Biochemist: The target is the PilT protein domain protein from Sulfolobus islandicus.

Target sequence: MIILDTSFLYSFLNKKEENHDIAVRLMRKILNNNFGMPVIFEYVLDELLTIMVNRQPFEYVDKTLRTILNYINARSFEMITLSGEEHISKVIALFRKINGDPNRNKKLSFTDCAILFVMIENGIQYLSTFDSGFSGLLEKLEDGIYTLTERKKHELERILMT

Starting minibinder: GELDDDDRRELRRLLRKVRRRQDDDDDDGDDDDALASLSSDDDDLFFDFMFLFEDPEDVEAFVRLFRKLR

In silico complex, binder last:
């Protein structure tokens, strides 16, 4: 399974983005099942639509939303949600530990920390993103693709146990 | 991979449905050219295909056929 992050989806959807051509190439591989089932995380959908409504004509935002829903309803993408106070508390723990580390130069958004939690909780191995903030937490497989190795999974799981 | 005759008919049906919505009156083109286009490495065409289908059933058929063509 592969989570499609906001930076990846926005770059794919918008031909003027610097990473558009890379995102299209990666989407072809993803749709060809090279990384398993593509996943739309609820928080990513929220973040994507929020960014798009402020930058794009609503006609394009609505077409994007309908397209994503069609892929989910076709079972070609899977939607994952996050609920329950226990799960949110674990995302908060990741957010505080990662962003509170004085040795890190880059911060992760709450959505990015929720992505890490969802990857661990659901056994999701891949993430498509252009956000370099995941460096050192995930291993870069290729430009725009990160993997959750067993070593990195165990490191993140120790945070969640505290 | 290769499409069988039923798969080729389904793909032609999908593409004709999209062409009618996009006001493609007199240039139906060669549906076999559209089949070859789906299997091509043309990224602009792939991008366009991802947005062409407005129903989940047509998206499911597109993704299934796309994966068969590799």

Structural biologist: Every structure and binding outcome here is a prediction, with no affinity measurement behind it.

Biochemist: The first mutant has tyrosine in place of the binder's Phe46. How does it fare?

Structural biologist: Predicted binding is far weaker. Phe46, on helix 3, rests against the target's Met27, Arg28 and Leu31, but the mutant has no reliable placement. The added hydroxyl probably suits this largely greasy spot poorly.

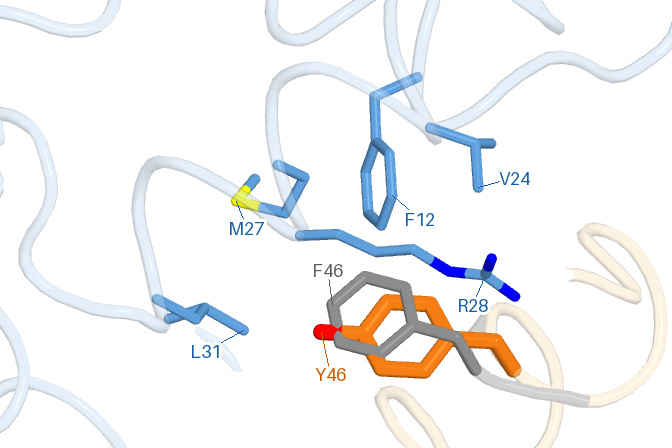
Tyrosine in place of Phe46 near the target's Met27, Arg28 and Leu31, with the old side chain gray, the new orange and target residues blue. Each close-up shows one of several predicted models, with close polar atoms joined by dashes; a bond that most other predictions lack is treated as absent in the text.

Biochemist: What about alanine in place of Arg67?

Structural biologist: It ranks far worse. From helix 4, Arg67 hydrogen-bonds to the backbone of the target's Leu31, which alanine's methyl cannot do. The binder's Phe62 and Val63 also leave that leucine. The arginine may anchor this helix.

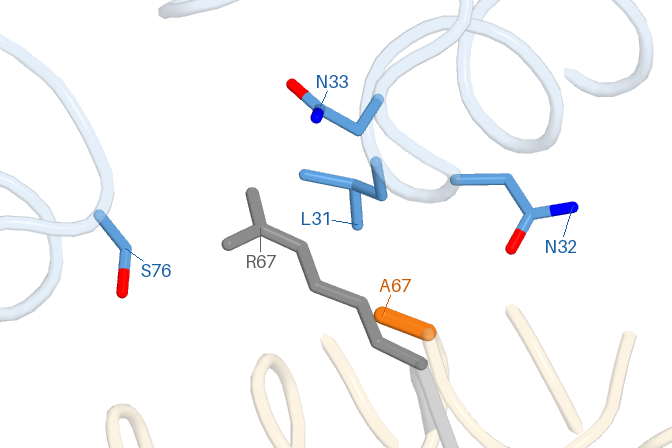
Alanine in place of Arg67, beside the target's Leu31 and Asn32.

Biochemist: And tryptophan in place of Asp43, tyrosine in place of Phe47 and threonine in place of Glu54?

Structural biologist: That mutant comes out far behind, with no dependable binding arrangement. Tryptophan cannot make Asp43's salt bridge to the target's Arg28 and might crowd the site, but the blame could lie with any of these mutations.

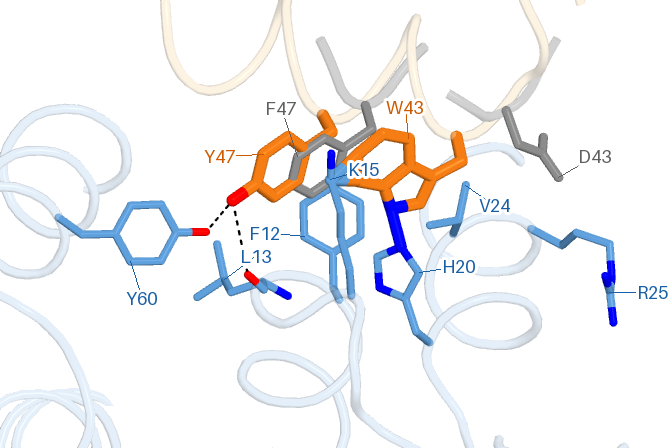
Tryptophan in place of Asp43 and tyrosine in place of Phe47, near the target's Phe12, His20 and Val24.

Biochemist: Suppose we have lysine in place of Arg12, tyrosine in place of Phe47 and leucine in place of Phe66?

Structural biologist: The ranking is about level. Tyr47 keeps phenylalanine's contacts with the target's Phe12, Lys15 and His20, adding Val24 and a hydrogen bond to Leu13's backbone. Leu66 holds the target's Leu31 but loses Asn32, and position 12 has no lasting contact. Tyr47 alone therefore seems unlikely to explain the previous setback.

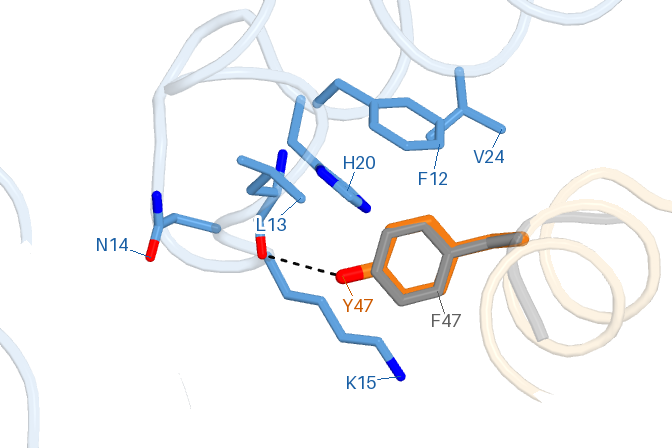
Tyrosine in place of Phe47, among the target's Phe12, Leu13, Lys15 and His20.

Biochemist: How about lysine in place of Ser40, phenylalanine in place of Glu54 and tyrosine in place of Phe66?

Structural biologist: Predicted binding hardly changes. Position 40 loses its backbone hydrogen bond to the target's Arg28, while Tyr66 and the backbone of the binder's Leu38 bond to that arginine, perhaps compensating. Phe54 keeps the bond to the target's Asn70, which uses the backbone. The starting design remains the running best.

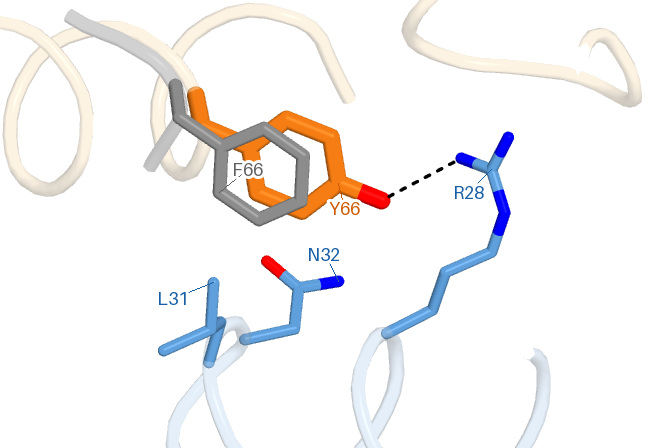
Tyrosine in place of Phe66, with the target's Arg28 and Leu31.

Biochemist: What comes of tryptophan in place of Phe47, glutamate in place of Met50 and isoleucine in place of Val63?

Structural biologist: The mutant ranks much worse and cannot be placed with confidence. Met50 nestles among the target's Phe12, Met27, Leu31 and Tyr71, where burying a charge should be costly. Glutamate is my suspect, though the larger side chains at 47 and 63 could contribute.

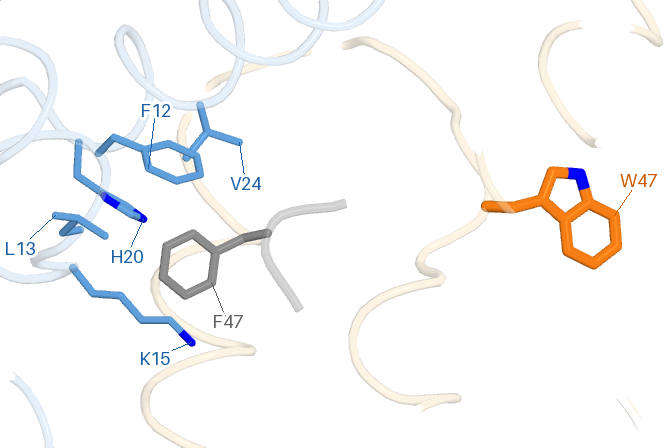
Tryptophan in place of Phe47, overlaid on the earlier pose near the target's Phe12 and His20.

Biochemist: Next is methionine in place of Phe51, threonine in place of Asp55 and alanine in place of Glu60.

Structural biologist: Predicted binding is stronger, and this becomes the running best. Met51 retains the target's Leu13 and Thr67 but gives up Phe12. Thr55 grazes the target's Asn70 as aspartate did, and Ala60 draws back from its Ala74. Added contacts don't explain the gain; methionine's flexibility or the removal of negative charges might.

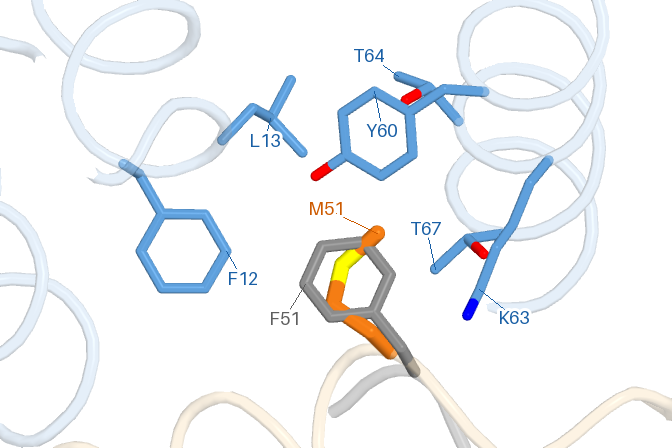
Methionine in place of Phe51, near the target's Phe12, Leu13 and Thr67.

Biochemist: On that design, what about glycine in place of Asp23, leucine in place of Asp43 and aspartate in place of Arg70?

Structural biologist: It ranks about the same. Leu43 trades the salt bridge with the target's Arg28 for packing along Asp21, Val24 and Arg25. The binder's Asp70 now pairs with that arginine, possibly making up the difference. Position 23 has no stable contact either way.

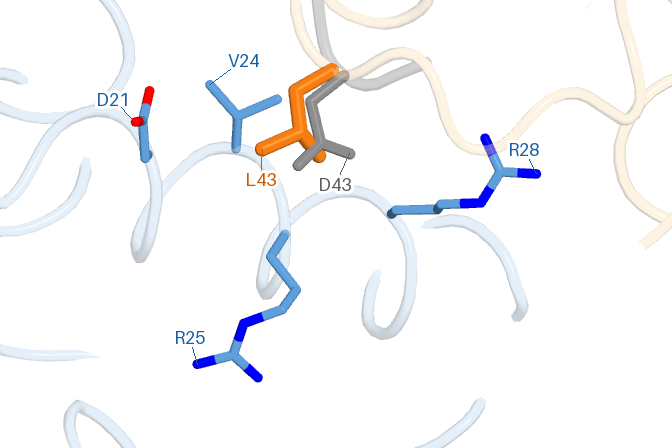
Leucine in place of Asp43, alongside the target's Asp21, Val24, Arg25 and Arg28.

Biochemist: And just asparagine in place of Asp43?

Structural biologist: Again the prediction is essentially unchanged. Asparagine still touches the target's Val24 and offers Arg28 a neutral hydrogen bond, so the charge here appears dispensable.

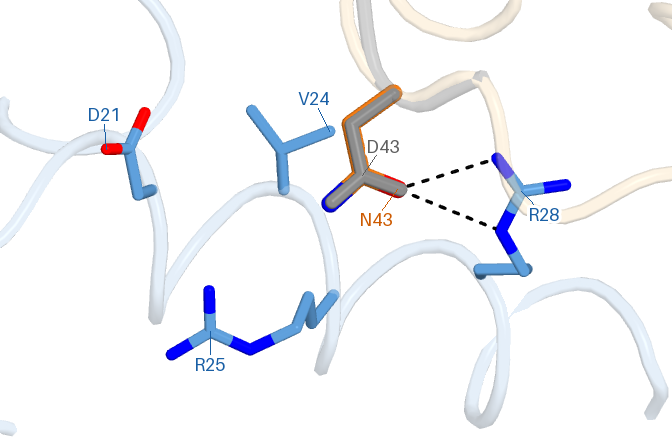
Asparagine in place of Asp43, by the target's Val24 and Arg28.

Biochemist: Take valine in place of Asp42, lysine in place of Glu54 and leucine in place of Ala60.

Structural biologist: That falls far behind in the prediction, with no trustworthy pose. Asp42 and Glu54 are loop residues whose backbones bond to the target's Arg28 and Asn70, respectively, while Ala60 skims its Ala74. Altered loop shape, charge or crowding could each be responsible.

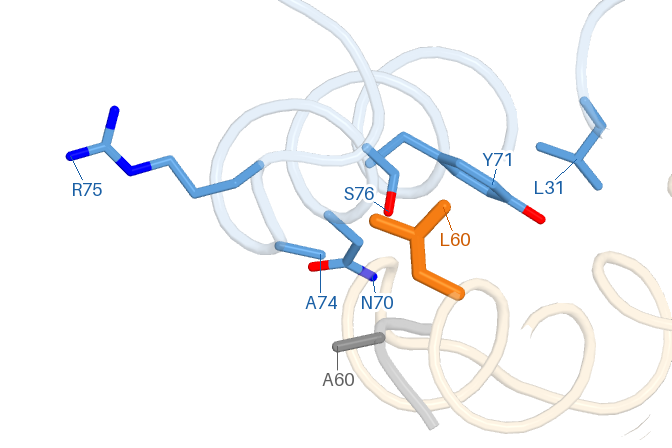
Leucine in place of Ala60, overlaid on the earlier pose near the target's Ala74.

Biochemist: What does phenylalanine in place of Thr55 do?

Structural biologist: Predicted binding is weaker. Like threonine, the ring only brushes the target's Asn70, and the binder's Val59 loses touch with that residue. A large, exposed hydrophobic group may unsettle the loop.

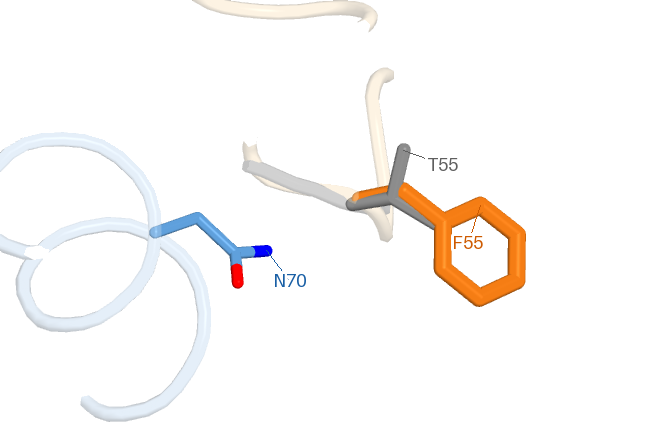
Phenylalanine in place of Thr55, near the target's Asn70.

Biochemist: And aspartate in place of Arg70 by itself?

Structural biologist: It ranks level with the running best. This terminal residue still lies against the target's Asn32 and adds a hydrogen bond, probably too exposed to water to count for much.

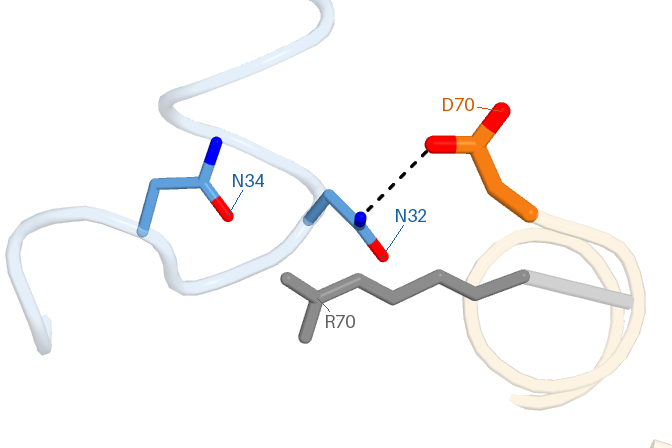
Aspartate in place of Arg70, with the target's Asn32 and Asn34.

Biochemist: How does isoleucine in place of Phe66 compare?

Structural biologist: It ranks worse. The ring spans the target's Arg28, Leu31 and Asn32; isoleucine reaches only Leu31, from which the binder's Phe62 and Val63 slip away. The Leu66 mutant has similar losses yet holds level, so isoleucine's branching near the backbone, less comfortable in a helix, may matter.

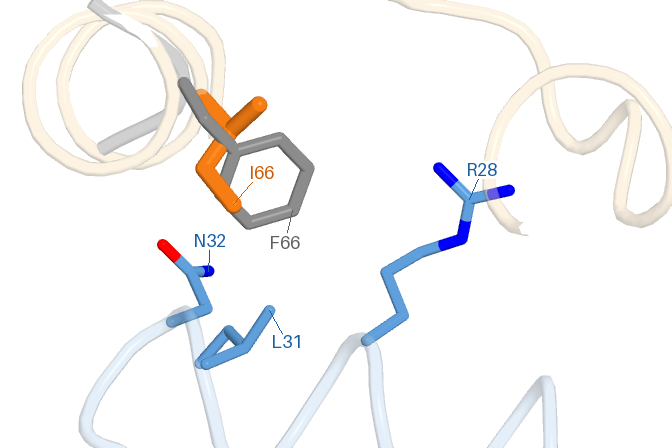
Isoleucine in place of Phe66, facing the target's Arg28, Leu31 and Asn32.

Biochemist: What about asparagine in place of the binder's Asp31?

Structural biologist: Predicted binding stays much the same. This helix 2 position makes no consistent target contact with either side chain.

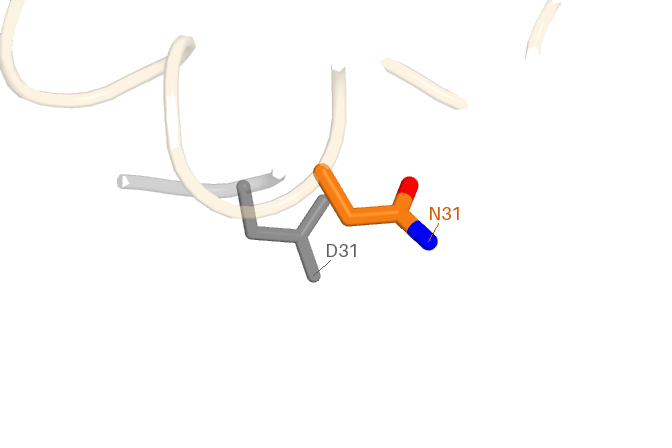
Asparagine in place of Asp31, with no target residue close enough to draw.

Biochemist: Consider tryptophan in place of Phe53, leucine in place of Val59 and tryptophan in place of Phe62.

Structural biologist: The mutant comes out behind, despite new hydrogen bonds from Trp53's backbone to the target's Asn70 and from Trp62 to its Tyr71. Leu59 loses the target's Ala74, and the binder's Asp43 nears the like-charged target Asp21. The combined bulk may shift the fit.

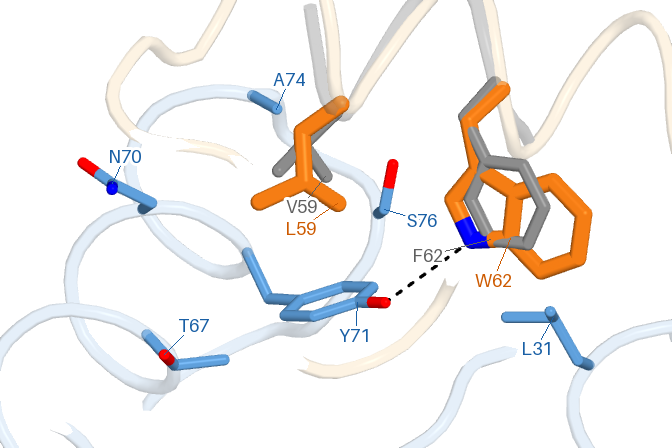
Leucine in place of Val59 and tryptophan in place of Phe62, near the target's Leu31, Tyr71 and Ala74.

Biochemist: And leucine in place of Phe53?

Structural biologist: It comes out ahead and becomes the running best. Either side chain scarcely meets the target's Asn70, so the benefit is probably indirect. Phe46 now reaches the target's Val24, Arg67 reaches its Asn33, and the binder's Leu38 takes over Ser40's backbone bond to the target's Arg28.

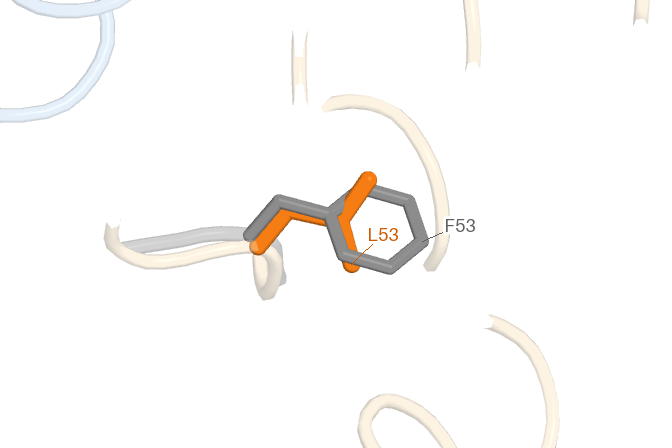
Leucine in place of Phe53, with no target residue within drawing range.

Biochemist: With Leu53 present, what about aspartate in place of Arg70?

Structural biologist: The ranking holds steady. Aspartate packs against and hydrogen-bonds to the target's Asn32, which arginine only grazes, but the mutation is not carried forward.

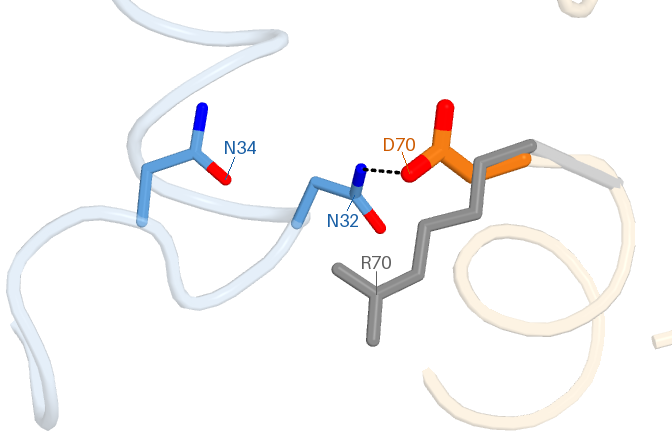
Aspartate in place of Arg70, beside the target's Asn32 and Asn34.

Biochemist: Which design is best overall?

Structural biologist: The one carrying Met51, Leu53, Thr55 and Ala60. It ranks far better than the start, with a confidently predicted interface.

Final sequence: GELDDDDRRELRRLLRKVRRRQDDDDDDGDDDDALASLSSDDDDLFFDFMMLLETPEDVAAFVRLFRKLR

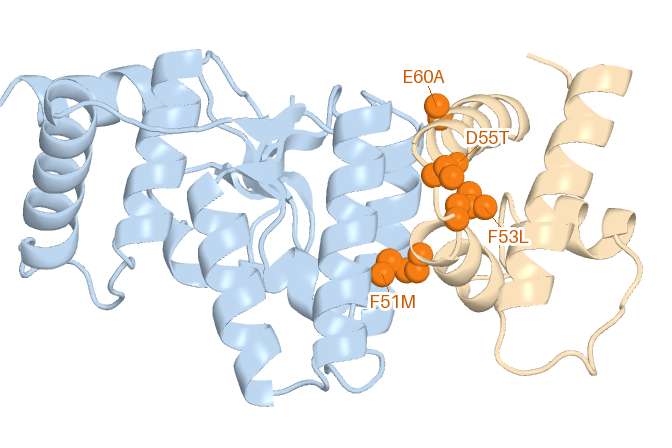
The final complex, target pale blue and binder pale orange, with side chains that differ from the start as orange spheres.

Biochemist: So what does this target want from a binder?

Structural biologist: The predictions favor a hydrophobic face on helices 3 and 4. The binder's Phe46, Phe47, Met50 and Met51 cover the target's Phe12, Leu13, Met27 and Leu31, while compact Pro56 and Val59 sit against its Ala74. The binder's Phe62, Val63 and Phe66 gather around the target's Leu31, and Arg67 bonds to that leucine's backbone. At the rim, binder backbone groups engage the target's Arg28 and Asn70, and position 43 accepts aspartate or asparagine.

Tyrosine appears tolerable at 47 and 66, and leucine is preferred to phenylalanine at 53. The predictions argue against tyrosine at 46, alanine at 67, isoleucine at 66 and phenylalanine at 55. Less certainly, since these come with other mutations, they discourage a charge at 50 and added bulk across 53, 59 and 62.